A tryptophan juts from a loop of this target, a histidine phosphatase family protein from Sphingobacteriaceae, near a cluster of arginines and histidines. The binder is a 116-residue nanobody, numbered sequentially rather than by an antibody scheme. Every structure and binding change here is a computer prediction, not a lab measurement.

Target: MAKELIIIRHAKSDWGNANLSDFDRPLNKRGRTNAPEMAHRLVKQKIKPQLIVSSNALRAITTAKFFADTWQMPLDEIKQEPRIYEANVRTLLEVVNKLDNKFDQIALFGHNPGLTDLVNYFDGHIDNMPTCSVVLLQFPFNDWAMASEGTAKVLLFDYPKSGED

Starting nanobody: QVQLQESGGGLVQAGGSLRLSCAASGNTFLIEEMGWYRQAPGKEREFVAGIARGVADYADSVKGRFTISRDNAKNTVYLQMNSLKPEDTAVYYCAARGYSERDEYWGQGTQVTVSS

The two are predicted to dock like this:
């Protein structure tokens, strides 16, 4: 089976509280609205992962929990991967290459600029992943370790304001 | 490098209006979002309004009274503040967040004082 990677940037976060570290910044009201909306769009298109992997930064794991809830997936089965937080492309590629091959469809929640750079490394040709954007990538092989430069095809790129004028 | 310069602060009577401006200069193509935060004496800095891709967001305390807008040609964001209350008295900071999540830029602040 071909591998599919659903790359999702965390929803919009709050940065108004000076007493919070970047790691602990929560989603704001717009982020809490956008996350379930974007997840519902994926359900309508019959896009659902077998495994969710997320940065453990609060804004990323909270976004992943909204998606998991909409997908009717257990929240305690979200795999938290600390290496995704503030990761560059090389680190993200290592995470992707070590994904469990028993899962053919995996969602990965993370941060910019690493996620935008990773999509483009895989041949995505996008300018930027806005907050709560989703990129669905398809690879022509059944081994995550083979994911490498230029080996993916973008099947979907969507974000909260897609389709608005 | 991005630099933010606020203007338009001052003293105004309750019920009055002010318009704040924030001009961005430098590598402005790096900016994903711009907004306004404020800090009253003894309080934490709080979100007031933000704008990204033409969509505005507001704190509940200012909704309906304040309007944020952006002039992309001038790389300038504005905050129109109407029906001002003494509780709006604060230093107002322009802020920008980059497409890189590590990139956060702040202005030096402009004082807004609302007297009764």
């Amino acid at each position: 089976m071909a591998k599919e990677l659903i790359i999702i940037r965390h929803a919009k976060s709050d940065w108004g509280n000076a007493n919070l570290s970047d790691f602990d910044r929560p989603l704001n009201k717009r982020g809490r609205t956008n996350a379930p909306e974007m997840a519902h769009r994926l359900v309508k298109q019959k896009i659902k992962p077998q495994l969710i992997v997320s940065s453990n930064a609060l804004r990323a794991i909270t976004t992943a929990k909204f998606f998991a809830d909409t997908w009717q997936m257990p929240l305690d089965e979200i795999k938290q991967e600390p290496r995704i937080y503030e990761a560059n492309v090389r680190t993200l590629l290592e995470v992707v290459n070590k994904l469990d091959n028993k899962f053919d469809q995996i969602a990965l929640f993370g941060h910019n600029p690493g996620l935008t750079d990773l999509v483009n490394y895989f041949d995505g040709h996008i300018d930027n992943m806005p907050t709560c954007s989703v990129v669905l990538l398809q690879f022509p092989f059944n081994d995550w370790a083979m994911a490498s430069e230029g080996t993916a095809k973008v099947l979907l790129f969507d974000y909260p304001k897609s389709g608005e004028d | 490098q991005v630099q933010l310069q606020e203007s338009g602060g001052g003293l105004v009577q309750a019920g009055g209006s002010l318009r704040l401006s924030c001009a961005a200069s430098g590598n402005t193509f790096l900016i994903e979002e711009m907004g306004w935060y404020r800090q009253a004496p003894g309080k934490e800095r709080e979100f007031v309004a933000g704008i990204a891709r033409g969509v505005a967001d507001y704190a509940d305390s200012v909704k309906g009274r304040f309007t944020i807008s952006r002039d992309n040609a001038k790389n300038t964001v504005y905050l129109q503040m109407n029906s001002l209350k003494p509780e709006d008295t604060a230093v107002y900071y322009c802020a920008a967040r980059g497409y890189s999540e590590r990139d956060e830029y702040w202005g030096q602040g402009t004082q807004v004082t609302v007297s009764s």

## Arg97Met

With Arg97Met in CDR3, is predicted binding tightened or loosened? Seemingly neither. The binder's arginine lies against the target's Trp15, close to the like-charged Arg25. Methionine keeps the tryptophan contact and removes the charge, but the binder's Ala95 loses touch with Trp15. The effects may cancel, and Arg97 stays.

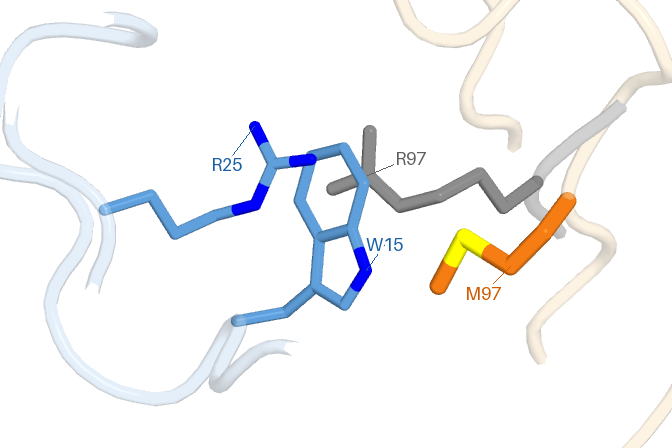
Arg97Met beside the target's Trp15 and Arg25, with the old side chain gray, the new one orange and target residues blue. In every panel, a dashed line is a polar contact in that particular model; the description keeps to bonds found in a majority of the models.

## Glu101Ala

Does Glu101Ala, also in CDR3, gain or lose predicted affinity? It loses a great deal and is dropped. The glutamate forms salt bridges with the target's Arg9 and Arg59 and hydrogen bonds with His10, His111 and the Asn112 backbone. With alanine, no reliable binding pose emerges. The carboxylate probably anchors the nanobody much as a phosphate would sit in this basic pocket.

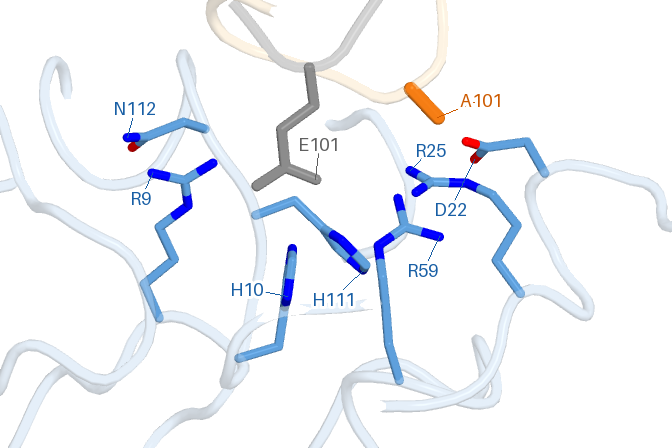
Glu101Ala overlaid on the earlier pose, among target residues including Arg9, His10, Arg59 and His111.

## Glu32Gln/Arg53Val/Asp57Thr

Is Glu32Gln/Arg53Val/Asp57Thr expected to enhance binding? No, it sharply reduces it. In CDR1, Glu32 pairs with the target's Arg9 and hydrogen-bonds to Asn128. In CDR2, Arg53 grazes the target's Pro130 and Tyr159, while Asp57 pairs with Arg30. The discarded mutant has no dependable pose. Removing acids that face arginines is a plausible cause, though this mutant cannot apportion the blame.

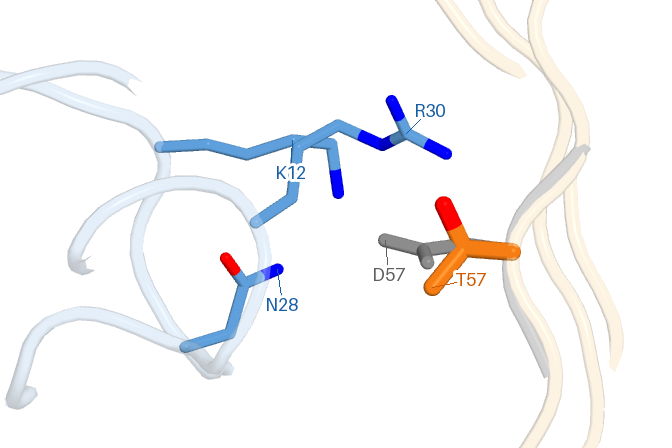
Asp57Thr overlaid on the earlier pose, near the target's Lys12, Asn28 and Arg30.

## Ser100Asn

Does Ser100Asn push predicted affinity up or down? Up, making this the best design so far. Both serine and asparagine at this CDR3 position rest against the target's Pro113. The larger amide may fit a little more snugly, but the contacts don't explain the gain.

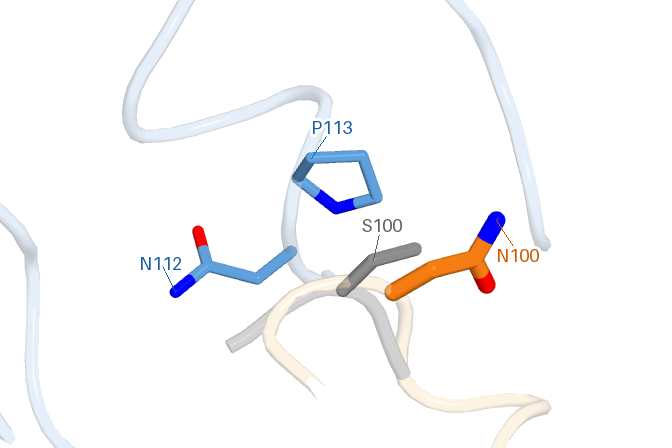
Ser100Asn beside the target's Asn112 and Pro113.

## Ala95Phe/Asn100Trp/Glu101Trp

With Ala95Phe/Asn100Trp/Glu101Trp, is modelled binding tightened or loosened? Greatly loosened, by the look of it, so none is kept. These CDR3 positions touch the target's Trp15, Pro113 and basic pocket respectively, and with aromatic rings at all three the pose becomes uncertain. Losing the Glu101 carboxylate could be enough, as the alanine mutant suggests, and crowding may add to it.

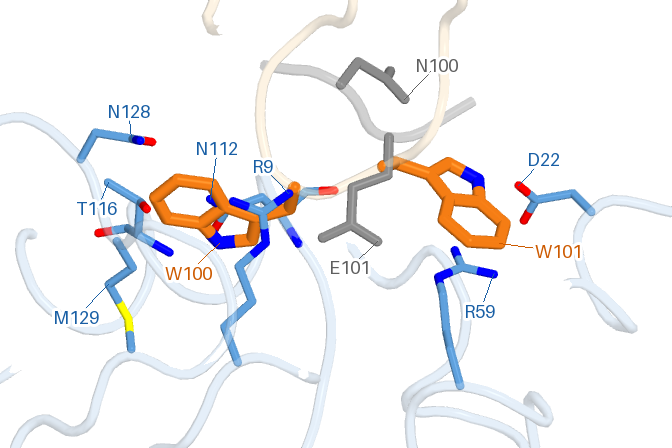
Glu101Trp and Asn100Trp overlaid on the earlier pose, near target residues including Arg9, Arg59 and Asn112.

## Glu32Gln

Does Glu32Gln alone gain or lose predicted affinity? It loses heavily and is set aside. Glutamine has nearly the shape of glutamate and can still hydrogen-bond, but it cannot form the salt bridge to the target's Arg9. No trustworthy pose remains, which points to the charge as the essential feature. This mutation could also account for the earlier triple mutant that contained it.

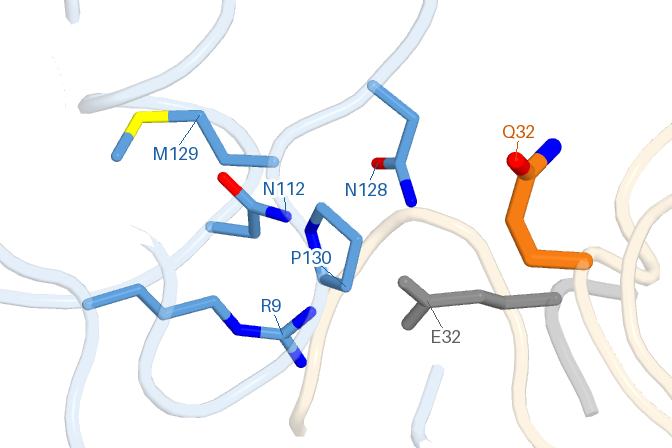
Glu32Gln near target residues including Arg9, Asn128 and Pro130.

## Glu32Arg

Is Glu32Arg predicted to enhance binding? No, it reduces binding severely, again without a convincing pose. A positive side chain replaces the acid that engages the target's Arg9 and Asn128, presumably turning attraction into repulsion. Since neither a neutral nor a basic substitute serves, Glu32 stays.

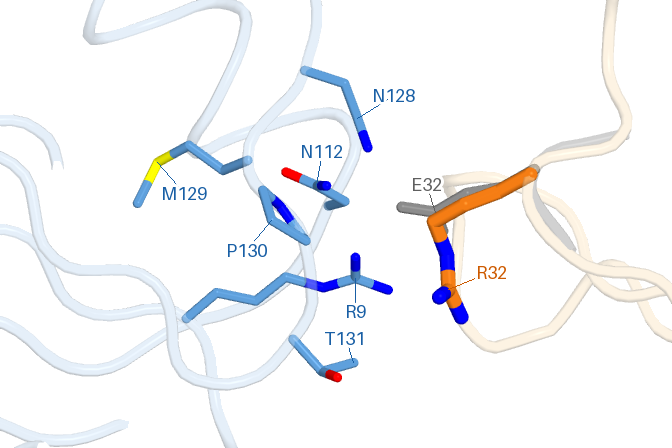
Glu32Arg overlaid on the earlier pose, near target residues including Arg9 and Asn128.

## Ala96Pro

Does Ala96Pro push computed affinity up or down? Down, so the alanine remains. At the base of CDR3, it only brushes the target's Trp15. With proline the nanobody docks differently, and position 96 grazes the target's Arg32 instead. Proline restricts the backbone and lacks an amide hydrogen, so it may alter how the loop is presented.

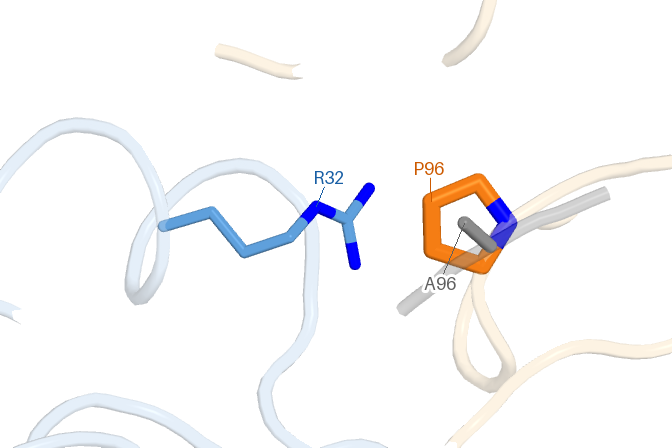
Ala96Pro near the target's Arg32, with the old binder overlaid on the new pose.

## Val55Gly/Tyr58Lys/Glu104Phe

With Val55Gly/Tyr58Lys/Glu104Phe, is predicted binding tightened or loosened? Greatly tightened, and all three enter the best design so far. In CDR3, Glu104 has only glancing contact with the target's Trp15, Gly16 and Arg25, whereas phenylalanine settles against Trp15. In CDR2, position 55 trades contact with the target's Lys161 for a light touch on Arg30, and position 58 has no lasting contact either way.

The surroundings shift too. The binder's Phe47 meets Trp15, its Tyr37 hydrogen-bonds to the target's Gly16 backbone, and its Gly54 backbone bonds to Arg30. Meanwhile, the binder's Ala95 and Arg97 stop pressing against Trp15, and its Asp57 lies less closely against Arg30. Better aromatic packing is an attractive explanation, but no single mutation can be credited here.

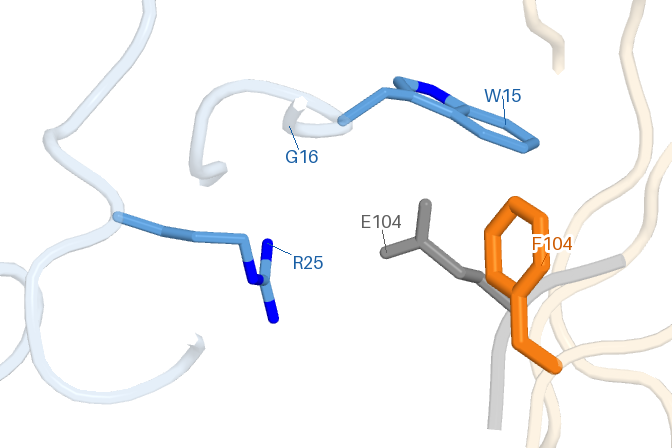
Glu104Phe beside the target's Trp15, Gly16 and Arg25.

## Glu33Tyr/Ala52Ser/Gly54His

Does Glu33Tyr/Ala52Ser/Gly54His gain or lose modelled affinity? It loses a lot and is not kept. Glu33 in CDR1 pairs with the target's Lys12 and lies against Trp15. In CDR2, Ala52 skims the target's Asp165, and the Gly54 backbone bonds to Arg30. The mutant has no reliable pose, perhaps because the salt bridge is gone or because histidine crowds the loop.

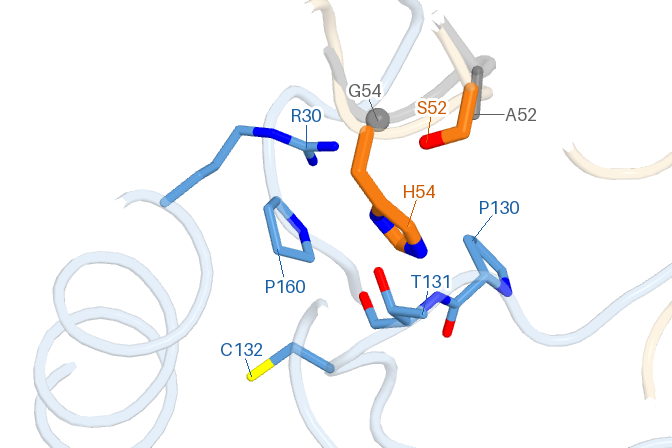
Gly54His and Ala52Ser overlaid on the earlier pose, near target residues including Arg30, Pro130 and Thr131.

## Ile51Ala

Is Ile51Ala expected to enhance binding? No, it reduces it, and isoleucine stays. Either residue makes only marginal contact with the target's Trp15, so the contacts offer no explanation. Isoleucine may support CDR2 from within the nanobody.

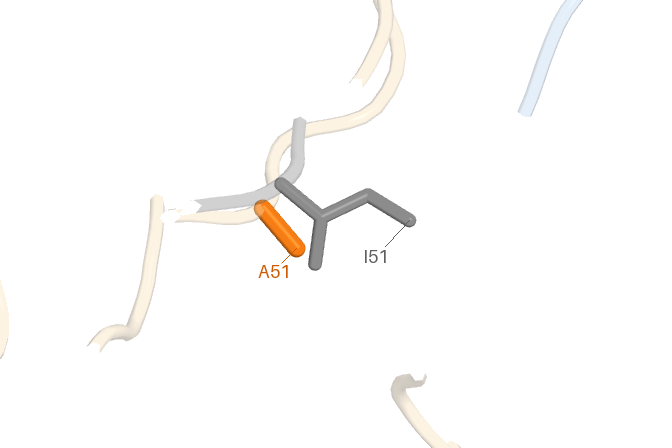
Ile51Ala, with no target residue close enough to be drawn.

## Gly55Arg

Does Gly55Arg push predicted affinity up or down? Far down, so glycine is retained. Where glycine lightly touches the target's Arg30, arginine brings a like charge close. Hydrogen bonds vanish from the binder's Gly54, Asp57 and Glu32 to the target's Arg30, Asn28 and Asn128, respectively. The binder's Arg97 gains contact with the target's Trp15 and a salt bridge to Asp22, apparently too little to offset the likely repulsion.

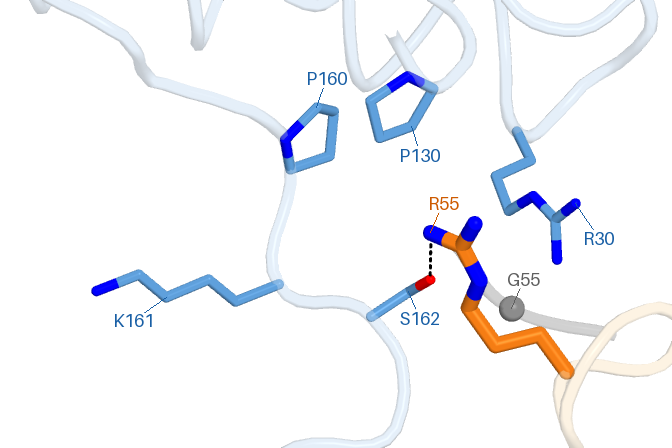
Gly55Arg near target residues including Arg30, Pro130 and Lys161.

## Phe104Gln

With Phe104Gln, is modelled binding tightened or loosened? Loosened, by the look of it, and phenylalanine stays. Its ring rests against the target's Trp15, whereas glutamine finds no steady partner. This isolates position 104 and suggests that the ring supplied at least part of the gain when it arrived.

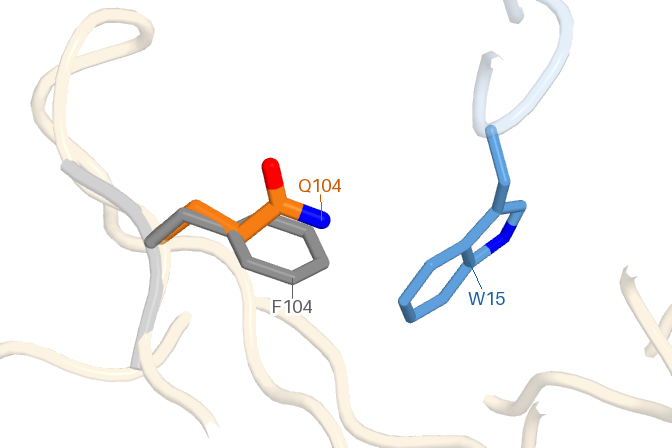
Phe104Gln beside the target's Trp15.

## Ala52Glu

Does Ala52Glu gain or lose predicted affinity? It gains, becoming the best design so far. Alanine hardly reaches the target's Asp165, but glutamate lies along the target's Lys12 and Arg30 and forms a salt bridge with the latter. An acid seems well matched to this basic patch beside CDR2.

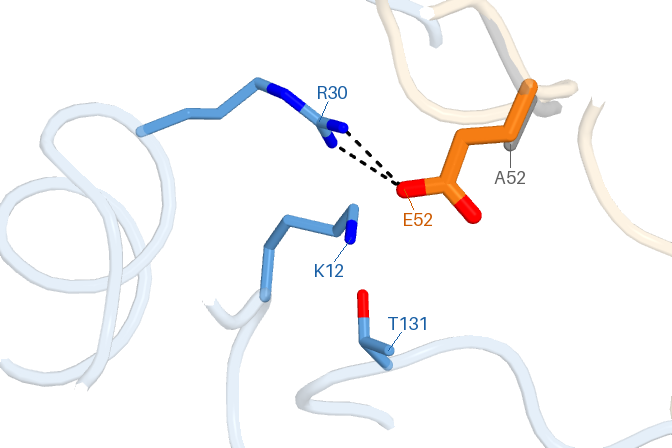
Ala52Glu near the target's Lys12, Arg30 and Thr131.

## Glu33His/Asp57Glu/Tyr99Phe

Is Glu33His/Asp57Glu/Tyr99Phe predicted to enhance binding? No, it reduces binding drastically and is dropped. Glu33 engages the target's Lys12 and Trp15, Asp57 bonds to Asn28 and Arg30, and Tyr99 in CDR3 leans against Asn128. The mutant has no dependable pose. Losing the acid at 33 is the obvious suspect, since the other changes are conservative, but it is never tested alone.

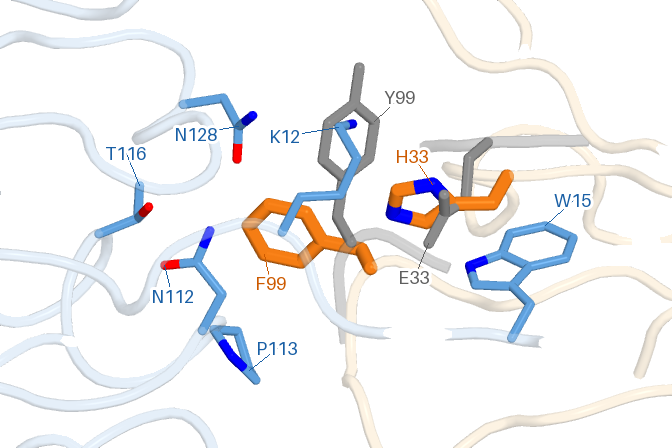
Tyr99Phe and Glu33His overlaid on the earlier pose, near target residues including Lys12, Trp15 and Asn128.

## What this target wants

The best design overall carries Ala52Glu/Val55Gly/Tyr58Lys/Ser100Asn/Glu104Phe. It is predicted to bind far better than the start, with a confidently modelled interface.

Final nanobody: QVQLQESGGGLVQAGGSLRLSCAASGNTFLIEEMGWYRQAPGKEREFVAGIERGGADKADSVKGRFTISRDNAKNTVYLQMNSLKPEDTAVYYCAARGYNERDFYWGQGTQVTVSS

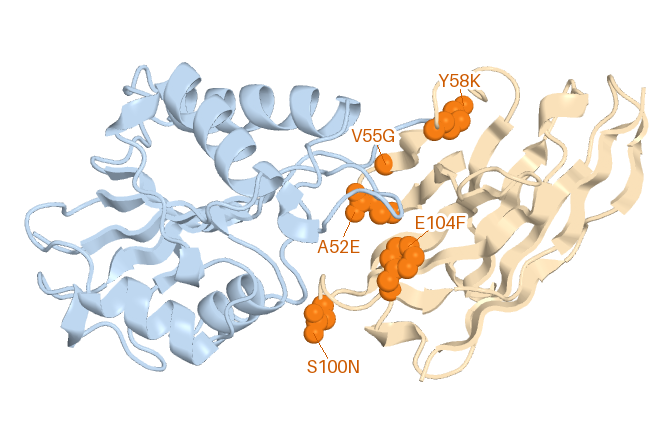
The final complex, with the target pale blue, the binder pale orange and side chains that differ from the start as orange spheres.

Above all, the predictions favor acids facing the target's basic residues. The binder's Glu101 in the Arg9, His10, Arg59 and His111 pocket and its Glu32 beside Arg9 have the strongest support, and Glu52 adds a useful pairing with the target's Arg30. The binder's Glu33 and Asp57 also form salt bridges, though they were only changed alongside other residues.

The predictions also favor aromatic company for the target's Trp15, supplied by the binder's Phe104, Tyr37 and Phe47. Elsewhere in the binder they prefer asparagine to serine at 100 and isoleucine to alanine at 51. They disfavor neutralizing Glu32 or Glu101, putting proline at 96, and placing arginine at 32 or 55, where it would face the target's own arginines.